Universal stress protein F, from Pseudomonadota, was the target of a 77-residue minibinder.

Target sequence: MYKTVLVPIDMAHLAEGKANVTLAASYGAQGSKIILLNVVEDIPNWAAVDLPAGLLHKSVEATKAELTAIAKASGMHMDVDVRTGHSYDTILDVAKESNVDLIIIASHRPGLQDYFLGSTAAKVVRHANCSVLVVR

Starting binder: DLDEESRRKYRELKKLKKNILILYRLANKNGLNVATEEELEASLAKIEKKFLKQNGMKASDFDDDDDDDDDDRFDRQ

A model of the two together, with the target as the first chain:
Amino acid sequence: MYKTVLVPIDMAHLAEGKANVTLAASYGAQGSKIILLNVVEDIPNWAAVDLPAGLLHKSVEATKAELTAIAKASGMHMDVDVRTGHSYDTILDVAKESNVDLIIIASHRPGLQDYFLGSTAAKVVRHANCSVLVVR
Amino acid sequence: DLDEESRRKYRELKKLKKNILILYRLANKNGLNVATEEELEASLAKIEKKFLKQNGMKASDFDDDDDDDDDDRFDRQ
């Protein structure tokens, strides 16, 4: 079984994220570390000044709350990690930092093109130094 | 009037607006409202106006829905 599993979760597709967390729990043994990760894309300063006050802070707070609730519902200990940055680079950085041996990532191919990969998943598969499970 | 760089920049604007909307909806879902939908729409309109002005572009130049298929097909935060 895998010792450290990374599950990047897309807040826009939370149902797929929850399914991937359930799948991660099935690959983990007792004592396995499961990391729920969301990457909040950077908002450039010129745009941020026109956002409603507190939006960025509140959205990060809400993201942490959503991931924590998912972790609690799983019945297993799971770490929650919310980072700002670029999606695939940050996923790879966390995988390296935590000695991740499995990344479970959604393909996010709605409709008739389920066998095509999105750009983030494709780049993670190409550059990861560990196993990657792409969920269709 | 549009070249490849202008189309790429417009896709960047569309992604930025989509990301902001996702953040807003997440905060709202968790009872952490910071603004009304009208206030958010006004903010997005300001952001778009500033982006188009900074890049010498007009909103009428982008009345097609020119999406980046790679990013749209795998919408990862």

The site combined a hydrophobic stretch of the target, from Ile43 to Leu55 and including Trp46, with a helical face running from Lys58 to Glu66. Acidic Asp50 and Glu66 offered polar partners to the binder's two helices. All structures were predicted, and each effect came from comparing modelled interfaces, with nothing measured. Each mutant was compared with the parent sequence, the best design up to that point.

## Mutant 1

Lys29Asp + Ser43Ala was neither favored nor disfavored by the calculation. Binder Lys29 lost its salt bridge to target Glu66, and binder Ser43 its hydrogen bond to the backbone of target Asp50. Both links therefore seemed dispensable, but the parent sequence was kept, as after every tie.

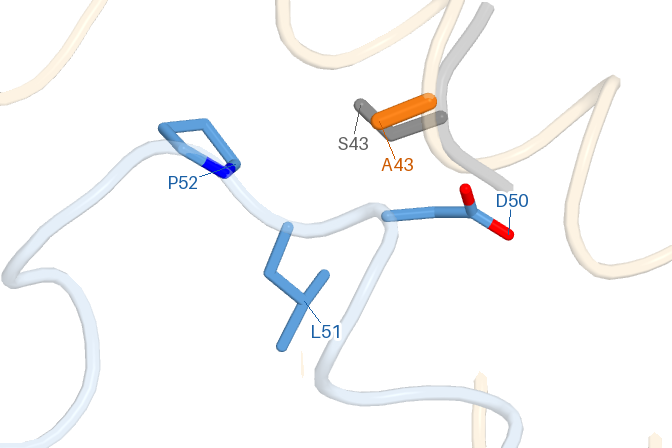
Ser43Ala beside target Asp50, Leu51 and Pro52, with the old side chain gray, the new one orange and target residues blue. These views use one predicted model apiece and draw its polar contacts as dashes; some don't hold up in repeat predictions, and the text doesn't count them.

## Mutant 2

The calculation strongly disfavored Ile20Met + Ser43Ile. Binder Met20 reached target Ile43 as well as Leu51, while the binder's new Ile43 traded a hydrogen bond for packing against target Asp50, Leu51 and Pro52. The binder shifted, losing contacts from its Ala27 and Lys46. Since alanine had been tolerated at position 43, crowding was a likelier cause than the missing bond, though either mutation could have been responsible.

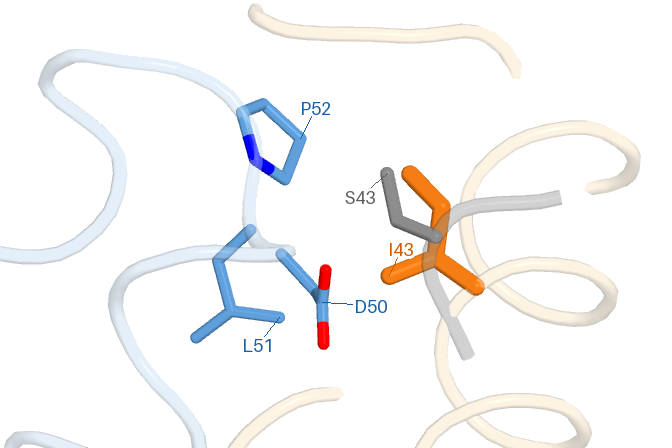
Ser43Ile beside target Asp50, Leu51 and Pro52.

## Mutant 3

Leu16Ala + Asp70His left the assessment essentially unchanged. Binder Leu16 had rested on target Ile43 and Trp46; alanine met Pro44 and Trp46. Binder Leu13 also reached that tryptophan, perhaps compensating for the smaller side chain. Position 70 had no stable contact in either form.

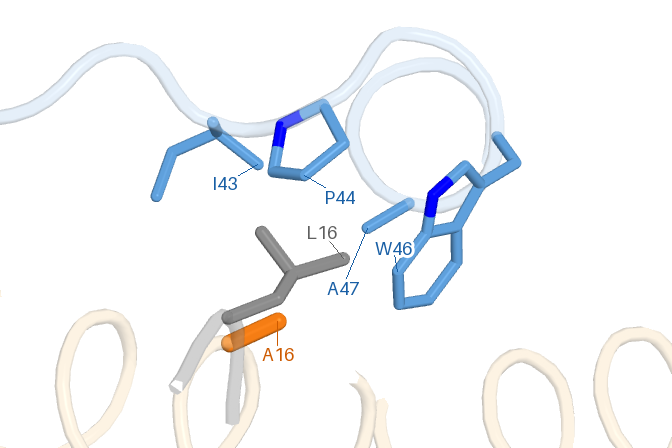
Leu16Ala with target Ile43, Pro44, Trp46 and Ala47.

## Mutant 4

The calculation was indifferent to Arg73Gln. The arginine, in the binder's acidic tail, had no lasting partner. Glutamine met target Asp10 in a shifted pose, without evident benefit.

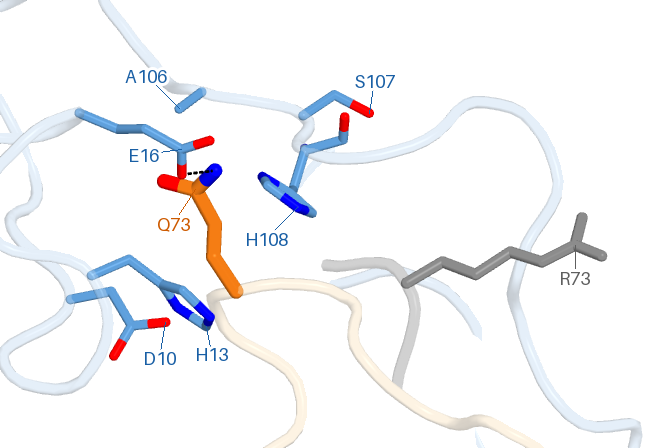
Arg73Gln near target Asp10, His13 and His108, with the old binder overlaid on the new pose.

## Mutant 5

Phe74Leu + Arg76Asp made no appreciable difference. Neither original tail residue had engaged the target consistently. The binder moved and its Leu74 lay against target Ser119, while its Asp76 remained unpaired.

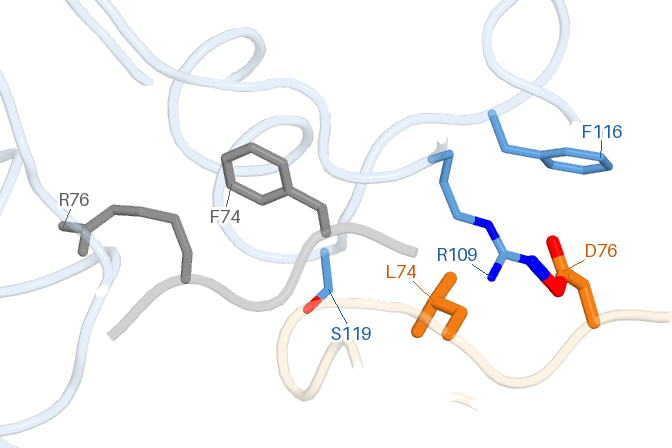
Phe74Leu + Arg76Asp near target Arg109, Phe116 and Ser119, with the old binder overlaid on the new pose.

## Mutant 6

Phe74Leu + Arg76Ala was likewise neutral. The pose changed, but neither position found a stable partner. The same leucine had now behaved in two ways, suggesting that the tail had no settled resting place.

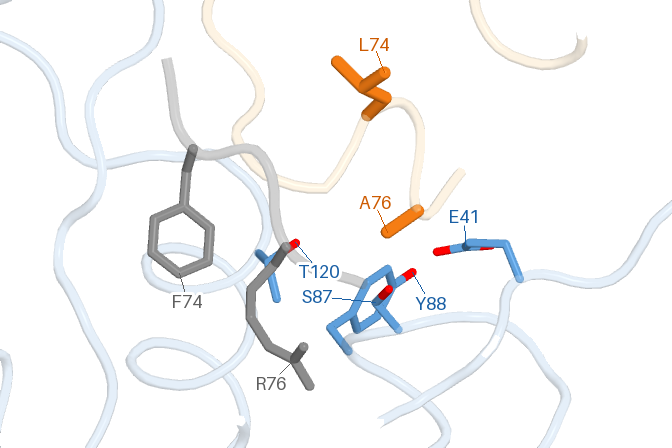
Phe74Leu + Arg76Ala near target Tyr88 and Thr120, with the old binder overlaid on the new pose.

## Mutant 7

Ile22Val drew no preference from the calculation. Binder Ile22 had packed against target Ala12, whereas valine, one carbon smaller, only grazed Met11 and Ala12. Close packing here apparently mattered little.

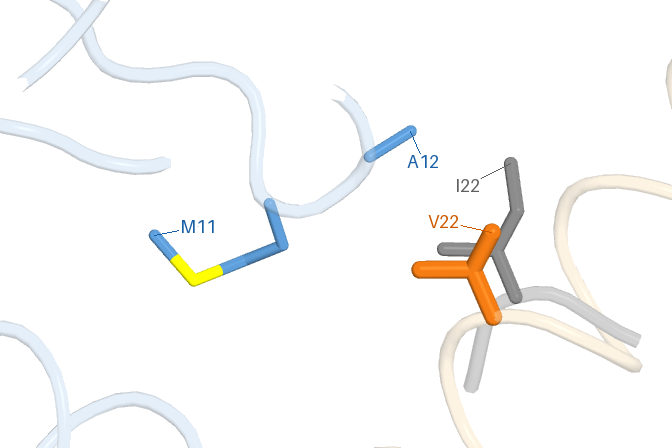
Ile22Val beside target Met11 and Ala12.

## Mutant 8

Arg76Asp alone was on a par with the parent sequence. Unlike the arginine, the aspartate touched target Tyr88, in an altered pose. Even a charge reversal in the tail thus brought no advantage.

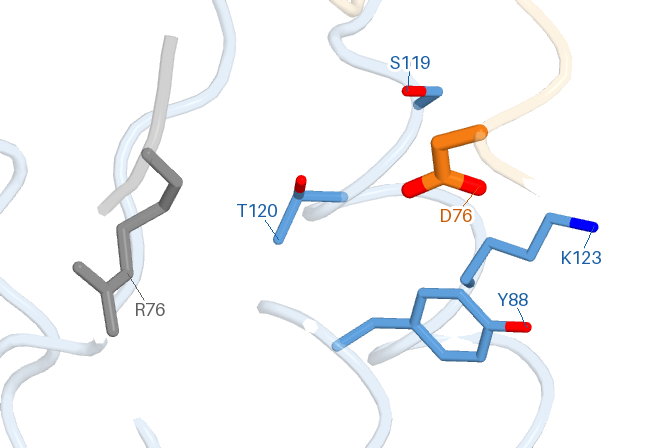
Arg76Asp near target Tyr88 and Lys123, with the old binder overlaid on the new pose.

## Mutant 9

Leu23Gln was favored by the calculation. Glutamine preserved the leucine's packing against target Val40 and Ser59 and added a hydrogen bond to the backbone of target Glu41. As the pose adjusted, binder Asn19 bonded to that backbone too. An amide can satisfy a strand's exposed polar groups as leucine cannot, which probably explained the gain. This mutant became the parent sequence.

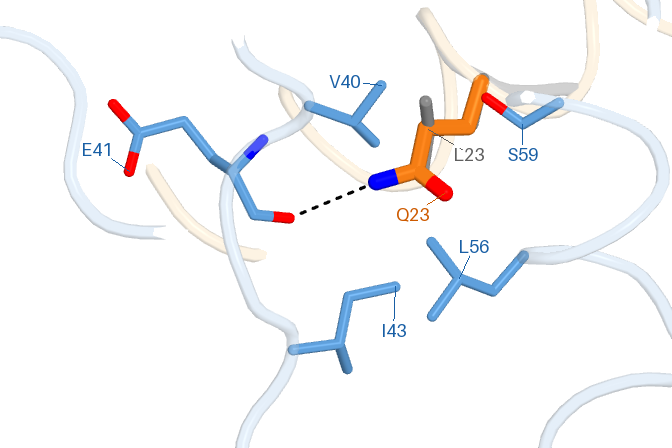
Leu23Gln with target Val40, Glu41 and Ser59.

## Mutant 10

Tyr24Phe + Asp71Pro was neither favored nor disfavored. In the parent sequence, binder Tyr24 only brushed target Leu55, and phenylalanine did the same, so the hydroxyl seemed unnecessary. The pose shifted, and proline brought the previously unengaged position 71 lightly against target Gly118 and Ser119.

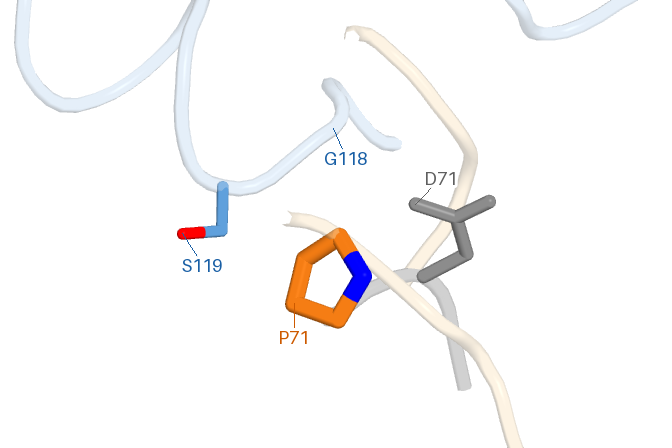
Asp71Pro near target Gly118 and Ser119, with the old binder overlaid on the new pose.

## Mutant 11

Val34Glu had no clear effect. Valine, in the loop between the binder's helices, had leaned on target Lys58. Glutamate gave up that contact and formed no lasting salt bridge despite the complementary charge, while binder Gln23 gained contact with target Leu55.

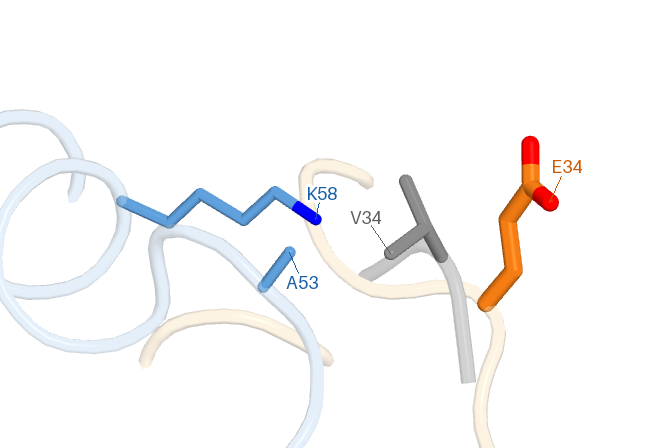
Val34Glu near target Ala53 and Lys58.

## Mutant 12

Gln23His + Tyr24Val was disfavored by the calculation. Histidine still packed on target Val40 and Ser59, but hydrogen-bonded to Ser59 and Thr63 instead of the Glu41 backbone. Binder Val24 settled against target Leu55. The binder moved, and its Asn19 also released Glu41, while its Ala27 and Ala35 lost contacts. Losing the backbone bonds was a plausible cause, although the two mutations were not separated.

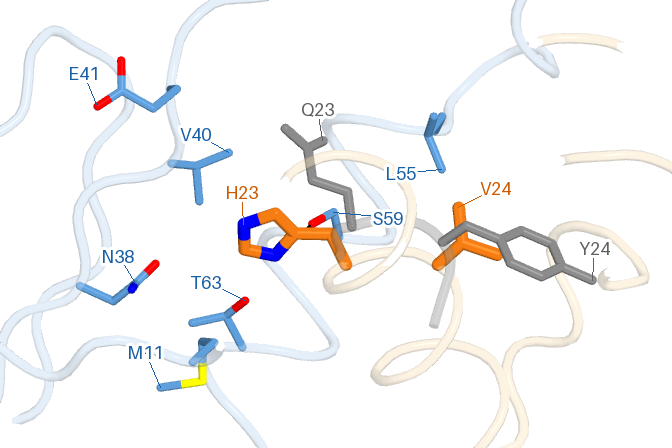
Gln23His + Tyr24Val with target Val40, Glu41, Leu55, Ser59 and Thr63.

## Mutant 13

The calculation also disfavored Lys18Gln + Tyr24Gln. Local contacts offered little explanation: binder position 18 stayed unengaged, and position 24 still just grazed target Leu55. The pose shifted, however, drawing binder Leu26 away from target Ala62 and Thr63. Together with the phenylalanine and valine variants, this hinted that a ring at position 24 helped seat the helix, though none changed that position alone.

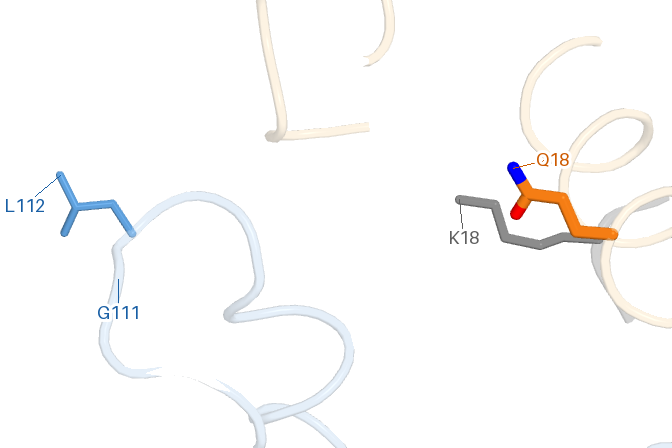
Lys18Gln near target Gly111 and Leu112.

## Mutant 14

Ile20Val + Ile22Met came out level with the parent sequence. Binder Val20 retained contact with target Ile43 and Leu51, and binder Met22 with target Ala12. Both positions apparently accepted these hydrophobic replacements.

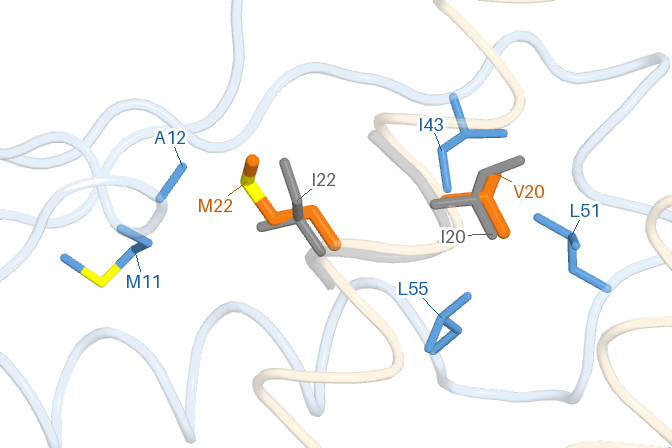
Ile20Val + Ile22Met with target Ala12, Ile43 and Leu51.

## Mutant 15

The calculation favored Glu12Tyr + Leu26Val. Binder Glu12 had lacked a partner, whereas tyrosine lightly touched target Pro44 and Trp46. Valine kept the leucine's contacts with target Met11 and Ala62 but relinquished Thr63 and Glu66. In the adjusted pose, binder Asn30 packed against target Glu66 and binder Val34 against target Pro52. The smaller valine may have eased the fit, or tyrosine may have suited the hydrophobic patch better than a charge. Both mutations entered the parent sequence.

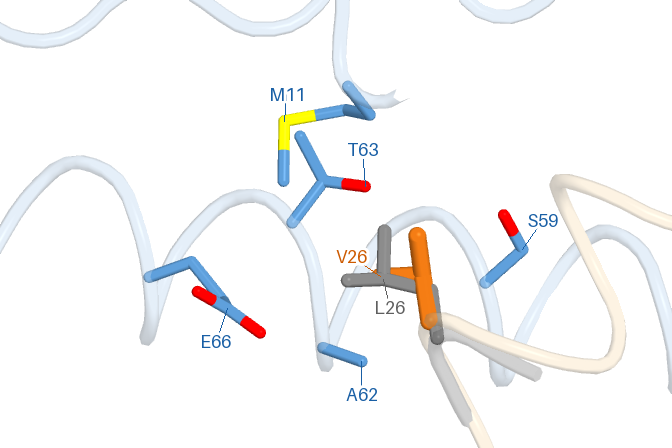
Leu26Val with target Met11, Ala62, Thr63 and Glu66.

## Mutant 16

Asn30Gln was neutral in the calculation. The longer amide retained the packing on target Ala62 and the hydrogen bond to target Glu66, though it no longer packed against the latter. Either length seemed able to serve.

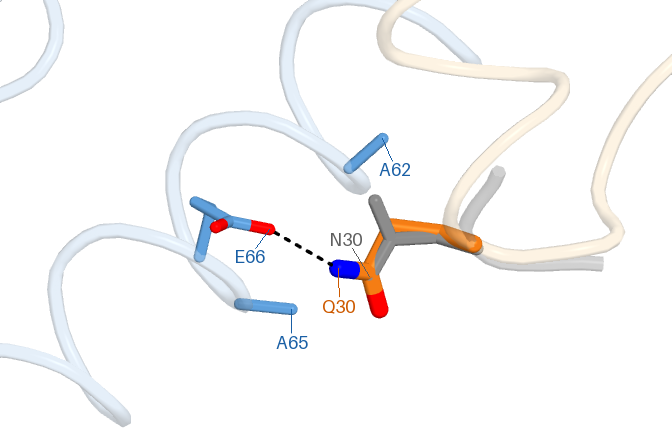
Asn30Gln beside target Ala62, Ala65 and Glu66.

## Mutant 17

With Leu32Tyr, the assessment hardly moved. Tyrosine covered the same target residues as leucine, Lys58, Glu61 and Ala62, while binder Val34 lost contact with target Pro52. The ring was accommodated but added no partner.

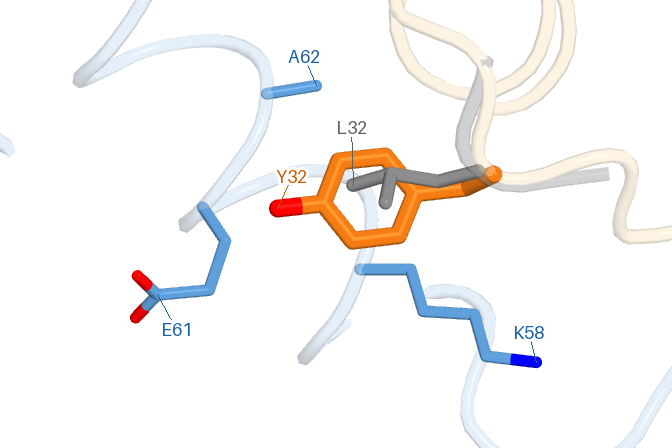
Leu32Tyr against target Lys58, Glu61 and Ala62.

## The resulting design

The best design overall was mutant 15, carrying Glu12Tyr + Leu23Gln + Leu26Val. It was favored over the starting binder, and its interface was predicted with confidence.

Final binder: DLDEESRRKYRYLKKLKKNILIQYRVANKNGLNVATEEELEASLAKIEKKFLKQNGMKASDFDDDDDDDDDDRFDRQ

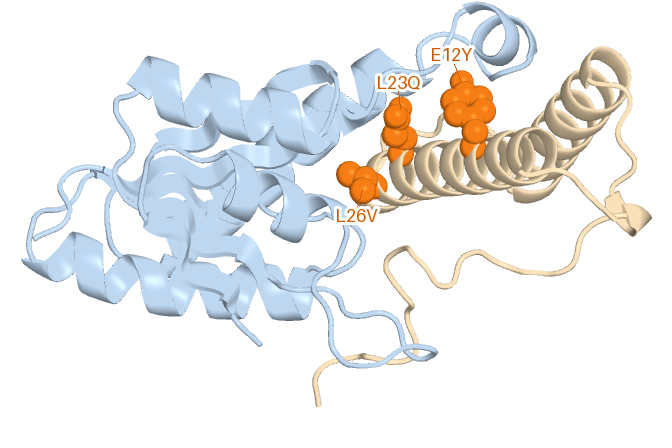
The final complex, with the target pale blue, the binder pale orange and the mutated side chains as orange spheres.

The predictions favored a hydrophobic interface supported by hydrogen bonds to the target's backbone. Binder Leu16, Ile20, Ile47 and Phe51 covered the patch around target Trp46 and Leu51, with binder Lys46 and Lys50 pairing with target Asp50. Binder Val26, Ala27 and Leu32 lay along the target's Lys58–Ala62 face, and an amide at binder position 30 bonded to target Glu66. The clearest preference was for glutamine at binder position 23, which joined binder Asn19 in bonding to the backbone of target Glu41. Tyrosine at binder position 12 and valine at 26 were favored as a pair.

On the evidence of double mutants, the predictions also favored keeping an aromatic ring at binder position 24, and avoiding longer or bulkier side chains at 20 and 43 together. Hydrogen bonds redirected from the target's strand to its helix appeared a poor exchange, and the incidental contacts made by the binder's tail offered no predicted gain.